Side-chain changes in a minibinder against a Thermus aquaticus universal stress protein

The target was the universal stress protein in the QAH/OAS sulfhydrylase 3' region of Thermus aquaticus: MFKTILLAYDGSDHAKRAAAVAKAEAQAHGARLLVVHAYEPVPDYLGEPFFEEALKRRLERAEKVRAEAMALTGVPREDALLLQGRPAEAILQAAIGEKADLIVMGTRGLGAVGSLFLGSQSQKVVAEAPCPVLLVR

The starting design was an 83-residue minibinder: GMTDKIYTSAEGNEWFVRVLNEDHDIVPVLAGPASDPVKNFSVFRLDVNTGEVIYDDDDGDPELNARARRVAREVLREIIAAR

Structure prediction before any mutation:
Amino acid sequence: MFKTILLAYDGSDHAKRAAAVAKAEAQAHGARLLVVHAYEPVPDYLGEPFFEEALKRRLERAEKVRAEAMALTGVPREDALLLQGRPAEAILQAAIGEKADLIVMGTRGLGAVGSLFLGSQSQKVVAEAPCPVLLVR
Amino acid sequence: GMTDKIYTSAEGNEWFVRVLNEDHDIVPVLAGPASDPVKNFSVFRLDVNTGEVIYDDDDGDPELNARARRVAREVLREIIAAR
Repeated sequence: MFKTILLAYDGSDHAKRAAAVAKAEAQAHGARLLVVHAYEPVPDYLGEPFFEEALKRRLERAEKVRAEAMALTGVPREDALLLQGRPAEAILQAAIGEKADLIVMGTRGLGAVGSLFLGSQSQKVVAEAPCPVLLVR
Repeated sequence: GMTDKIYTSAEGNEWFVRVLNEDHDIVPVLAGPASDPVKNFSVFRLDVNTGEVIYDDDDGDPELNARARRVAREVLREIIAAR
């Protein structure tokens, strides 16, 4: 029985479908649902004043993505984490730190060409996760 | 090192450009309209060996990003030509 489910959310259509699945799984198991949105760090070589402005822009976007995830899942603000880092690394660190029993995340779909069904960040999470990963198309 | 300059695009518009580590194989570039570059800039990474703009993950306006990317390509051509 799952006790702590972690949803990785980036605002993509796949992530929105993953949010619905994670909410349903949390309700079915009486589990805590935790949402993680990762935003990449601003390169420090940009220099001021561009570094500060870029960081403000990323944080503003990240807050909007978090608010959307909260609306979709119903989790309170304290259970919707904004983490700075590369997405796969942030997701994995949060899963370990919060002792997640399940990670739920979107995958990317195929375009008109025969490309991979999994994005590079999803592949990294699956390979290194400390728990099962549920990928949602 | 860091080099700041003003580029005039083919359309005649002026762009603030910051070029970082111009001697490297991967050259980061920041470009924004000269009138307000701090509020309206995009960041790119230029691959001198392949001749490609390899990073185009921009938070901003898609139209502005597309224009800035064309400036970044001009900067890349100049870097390659100078070597």

The site was a mostly helical stretch of the target, with a hydrophobic patch (Tyr45, Leu46, Pro49, Phe50) followed by a largely charged surface (Glu53, Ala54, Arg57, Arg58, Arg61). The binder met it with a sheet and nearby loops. Every structure and change in binding described here came from a computational model judging predicted interfaces, not from measurement. Each candidate was made from, and compared with, the best design so far, called the reference.

The first candidate was L30V/D57E/D59S. Binder Leu30, on the third strand, lay against target Phe50, binder Asp57 on the fifth strand had no steady partner, and Asp59 in the following loop formed a salt bridge with target Arg61. The modelled interaction got stronger, and this became the reference. Val30 still touched Phe50, Ser59 only grazed target Arg57, and Glu57 paired with target Arg58 and Arg61. Binder Asp58 gained a backbone hydrogen bond to Arg57, while binder Lys39 lost its salt bridge with target Glu53. Glutamate's longer reach probably suited the arginines, though no mutation was tested alone.

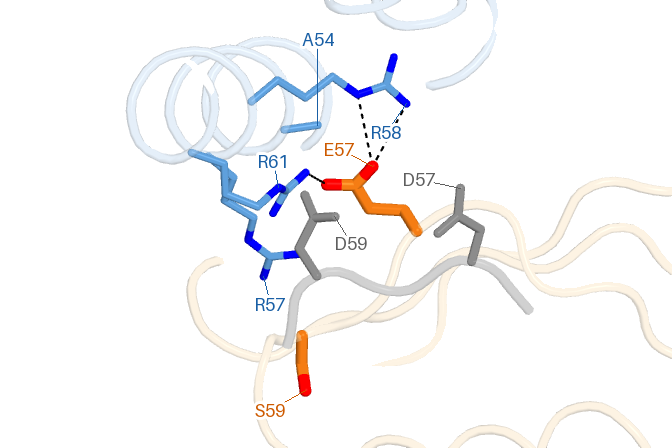
D57E and D59S near target Ala54, Arg57, Arg58 and Arg61, with the old binder laid onto the new pose, old side chains in gray, new ones in orange and target residues in blue. Throughout, dashed lines are the polar contacts of just the one model drawn; the discussion ignores those that don't recur across predictions.

V38K/K39D/N40Q changed a binder loop in which Val38 rested on target Pro49, Lys39 made a backbone hydrogen bond to target Arg57, and Asn40 brushed that arginine. The calculation disfavored it. Those contacts survived, and binder Arg45 gained a hydrogen bond to target Tyr45, but Asp39 now sat close to target Glu53. Repulsion between the acids was a plausible cost.

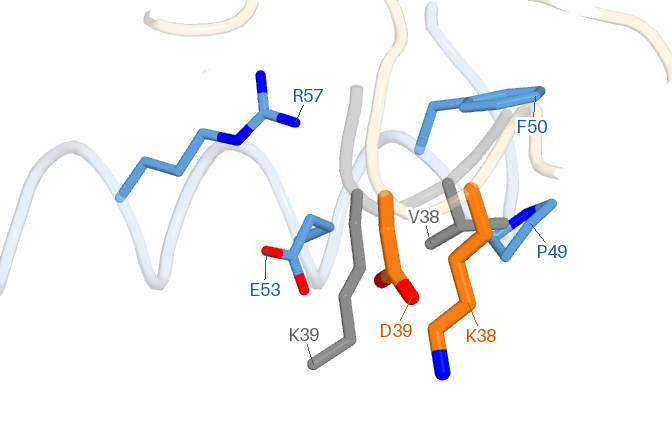
V38K and K39D beside target Pro49, Phe50, Glu53 and Arg57.

R45E reversed the charge of binder Arg45, a fourth-strand residue with no steady target contact in the reference. The modelled interaction became slightly stronger, and the mutation was kept. Glu45 formed a hydrogen bond with target Tyr45. A carboxylate is a good acceptor for a tyrosine hydroxyl, which may explain the small gain.

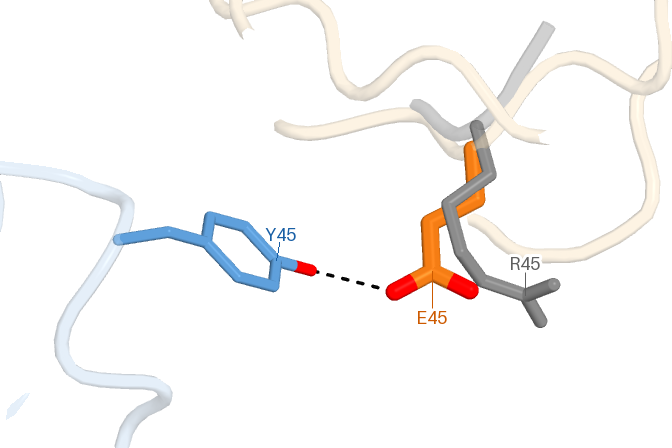
R45E next to target Tyr45.

In V38W/F41Q/E57F, the binder gave up Val38, which touched target Pro49 and Glu53, and Glu57, which paired with target Arg58. It also lost Phe41, a loop residue that nestled among target Phe50, Glu53, Ala54 and Arg57 and made a backbone hydrogen bond to that arginine. This candidate was strongly disfavored by the calculation. No reliable pose emerged, so its contacts could not be read. Removing both a well-packed ring and a salt bridge may have been too much.

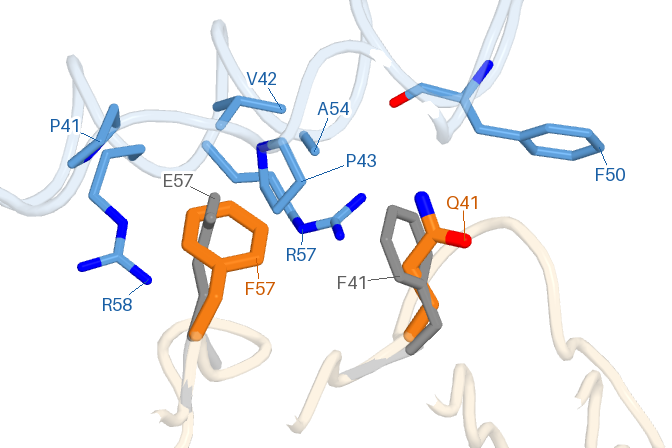
E57F and F41Q with target Pro43, Phe50, Ala54, Arg57 and Arg58, the old binder overlaid on the new pose.

K5R exchanged one positive residue for another on the binder's first strand, where Lys5 made no lasting contact with the target. Predicted binding stayed about the same, and the reference stood. Arg5 found no partner either.

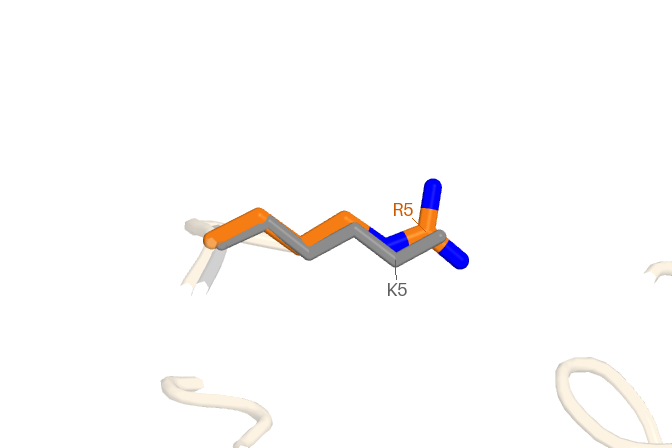
K5R, with no target residue near enough to draw.

V38Y/F41W/V43I enlarged binder Val38, beside target Pro49 and Glu53, binder Phe41, between target Phe50 and Arg57, and binder Val43, which met target Leu46 from the fourth strand. The modelled interaction got far weaker. The binder could not be placed with confidence. Crowding was a reasonable guess, since hydrophobic bulk helps only where there is room for it.

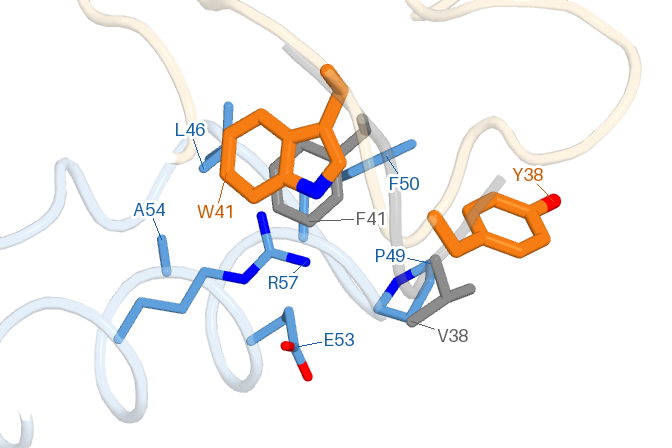
F41W and V38Y among target Leu46, Pro49, Phe50, Glu53, Ala54 and Arg57.

V30I added a carbon to binder Val30, which leaned on target Phe50. The calculation had no real preference, so valine stayed. Ile30 reached target Leu46 as well as Phe50, a reminder that an extra contact need not improve a design.

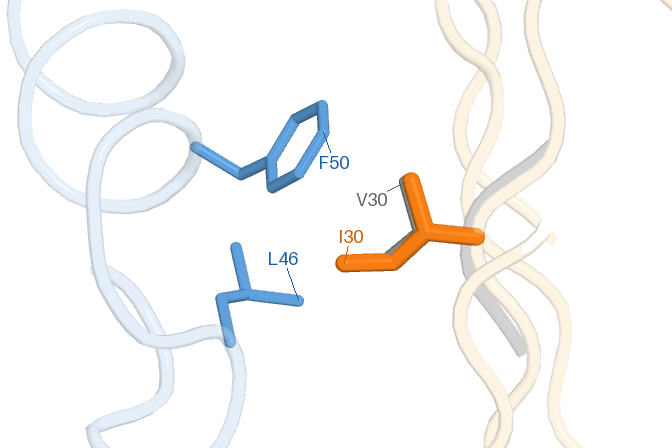
V30I with target Leu46 and Phe50.

F16Q/F41L removed binder rings that both touched target Phe50: Phe16 on the second strand, and Phe41, which also met target Glu53, Ala54 and Arg57. A much weaker modelled interaction resulted. There was no trustworthy pose to inspect. Loss of aromatic packing around Phe50 was a likely cause, but the mutations could not be judged separately.

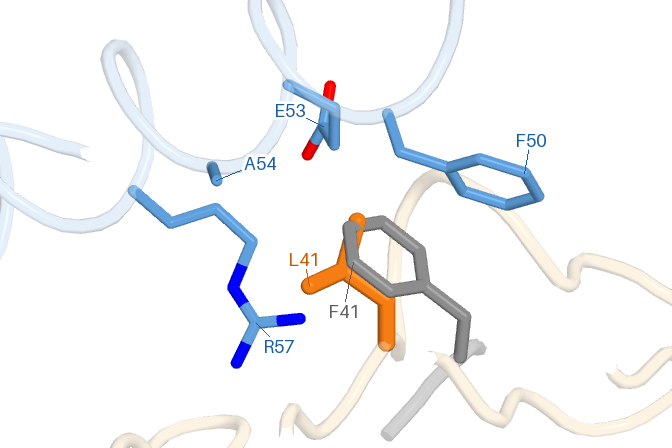
F41L near target Phe50, Glu53, Ala54 and Arg57.

R73E reversed a charge on the binder's helix, where Arg73 had no regular contact with the target. The modelled interaction was essentially unchanged, and the mutation was dropped. Glu73 also stayed out of contact. Elsewhere, binder Asp56 paired with target Arg58 and binder Glu57 touched target Ala54, while binder Lys39 approached the similarly charged target Lys56. These shifts may have offset one another.

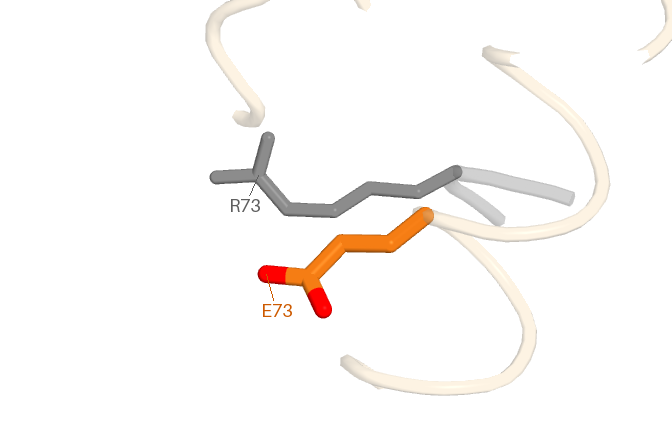
R73E, with no target residue within drawing distance.

R18N/F41E/S59E replaced binder Arg18, which reached from the second strand to lie on target Phe50 and hydrogen-bond to the backbone of target Leu46 and Glu48. It also replaced binder Phe41, in its niche beside Phe50, and Ser59, which grazed target Arg57. The calculation rated it about level with the reference, which was retained. None of the new residues held a steady contact, and the binder took a different pose. The contacts did not explain the tie, and it was no evidence that the original pose could spare Phe41.

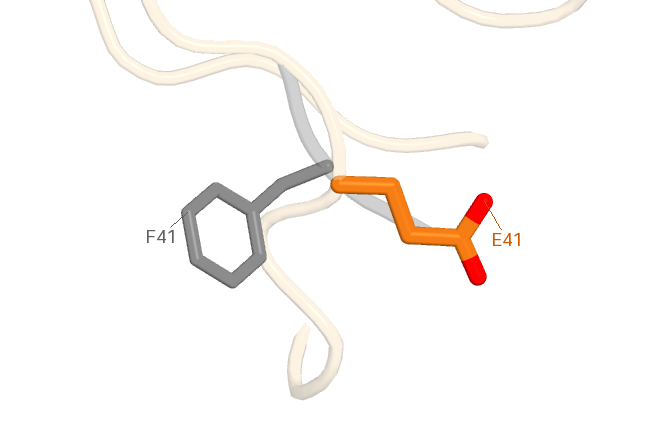
F41E with the old binder laid onto the new pose and no target residue close enough to show.

Y7H/L20I altered binder Tyr7, which had no steady contact from the first strand, and binder Leu20, which touched target Tyr45 and Leu46 from the second. The pair was favored by the calculation and carried forward. His7 remained out of contact, and Ile20 kept only Tyr45. Isoleucine's preference for strands might have helped, but the contacts offered no clear reason, and neither mutation could be credited alone.

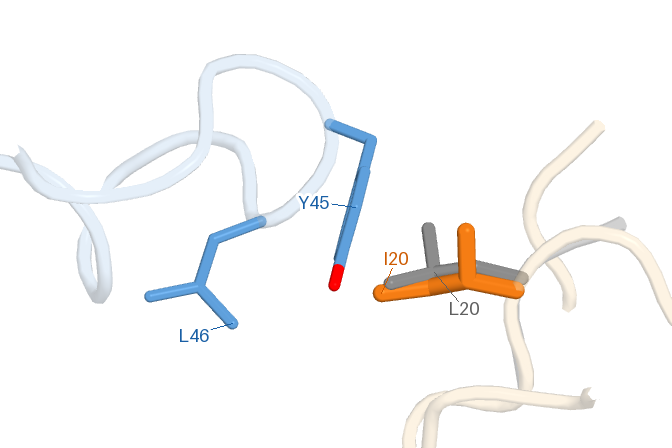
L20I beside target Tyr45 and Leu46.

F41W changed only the binder ring that sat among target Phe50, Glu53, Ala54 and Arg57. The modelled interaction weakened sharply. Trp41 nevertheless kept the same neighbors and the backbone hydrogen bond, while binder Lys39 paired with Glu53 and drew near target Lys56. These contacts hardly accounted for so large a loss. Perhaps the larger indole fitted poorly in a space suited to phenylalanine.

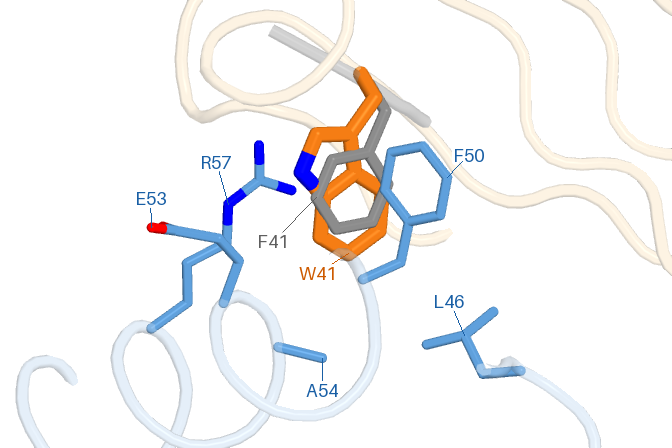
F41W among target Leu46, Phe50, Glu53, Ala54 and Arg57.

S9D/K39E/G60D made the binder more acidic. Its Ser9 had no steady partner, Lys39 made a backbone hydrogen bond to target Arg57, and loop residue Gly60 skimmed target Arg61. This combination was disfavored by the calculation. Asp9 touched nothing consistently, and Asp60 gained a salt bridge with Arg61 as binder Asp58 lost its own. Glu39 kept the backbone bond but lay near target Glu53, again suggesting repulsion, although an acid here was never tested alone.

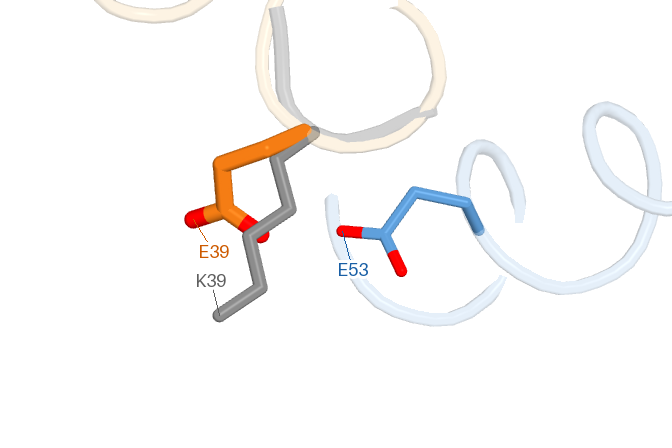
K39E and target Glu53.

D56I put a hydrophobic side chain on the binder's fifth strand, where Asp56 had no stable target contact. The modelled interaction grew stronger, making this the reference. Ile56 packed against target Pro43 and made a backbone hydrogen bond to target Arg58. Binder Glu45 settled against target Tyr45, binder Glu57 against target Ala54, and binder Lys39 regained its salt bridge with target Glu53. Isoleucine probably extended the nonpolar interface onto the proline ring and helped seat the sheet.

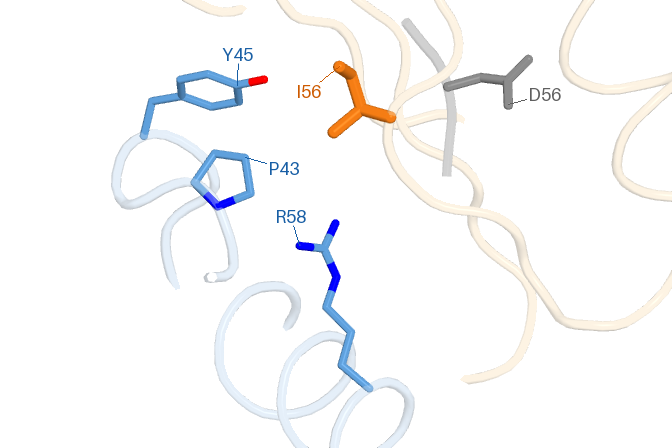
D56I near target Pro43, Tyr45 and Arg58, the old binder superimposed on the new pose.

F16D/F41L replaced binder Phe16, which lay on target Phe50, and binder Phe41, which spanned target Phe50, Glu53, Ala54 and Arg57. The modelled interaction got weaker. Asp16 made no steady contact, and Leu41 kept the old partners except Ala54. Binder Lys39 lost its bonds to Glu53 and Arg57, and binder Glu45 its packing on target Tyr45. Binder Val38 gained contact with Glu53 and Ser59 a backbone hydrogen bond to Arg57, apparently too little to compensate for these losses and the missing rings.

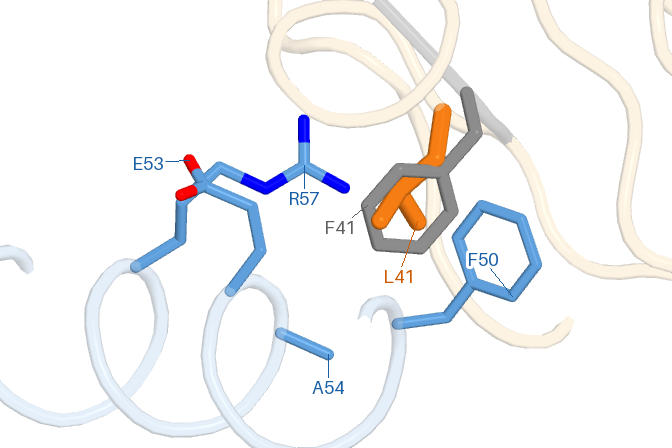
F41L with target Phe50, Glu53, Ala54 and Arg57.

The best design overall carried Y7H/L20I/L30V/R45E/D56I/D57E/D59S. The calculation favored it by a wide margin over the start, with moderate confidence in its predicted interface.

Its sequence was: GMTDKIHTSAEGNEWFVRVINEDHDIVPVVAGPASDPVKNFSVFELDVNTGEVIYIEDSGDPELNARARRVAREVLREIIAAR

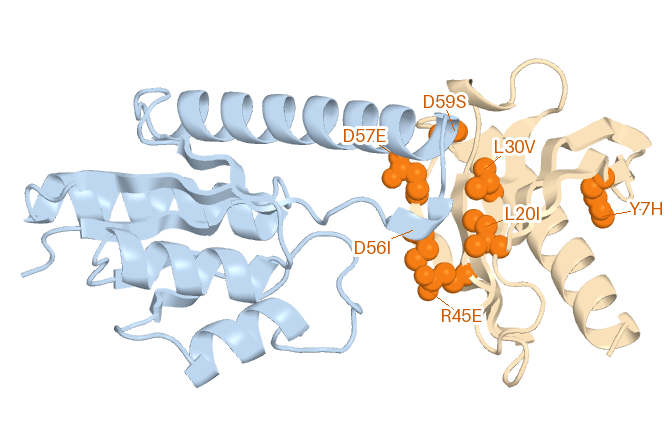
The whole final complex, with the target pale blue, the binder pale orange and side chains that differ from the start as orange spheres.

Against this target, the predictions favored covering the hydrophobic patch with closely fitting side chains. Binder Phe16, Phe41 and an aliphatic residue at position 30 surrounded target Phe50, while binder Arg18 bonded to the nearby target backbone. Binder Ile20, Pro28 and the hydrogen-bond acceptor Glu45 met target Tyr45, and binder Val38, Val43 and Ile56 covered target Pro49, Leu46 and Pro43, respectively. Along the charged surface, the predictions favored acids at binder positions 57 and 58, facing target Arg57, Arg58 and Arg61. They argued against tryptophan at binder position 41 and, less directly, against removing the rings at 16 and 41 together or placing an acid at 39, beside target Glu53.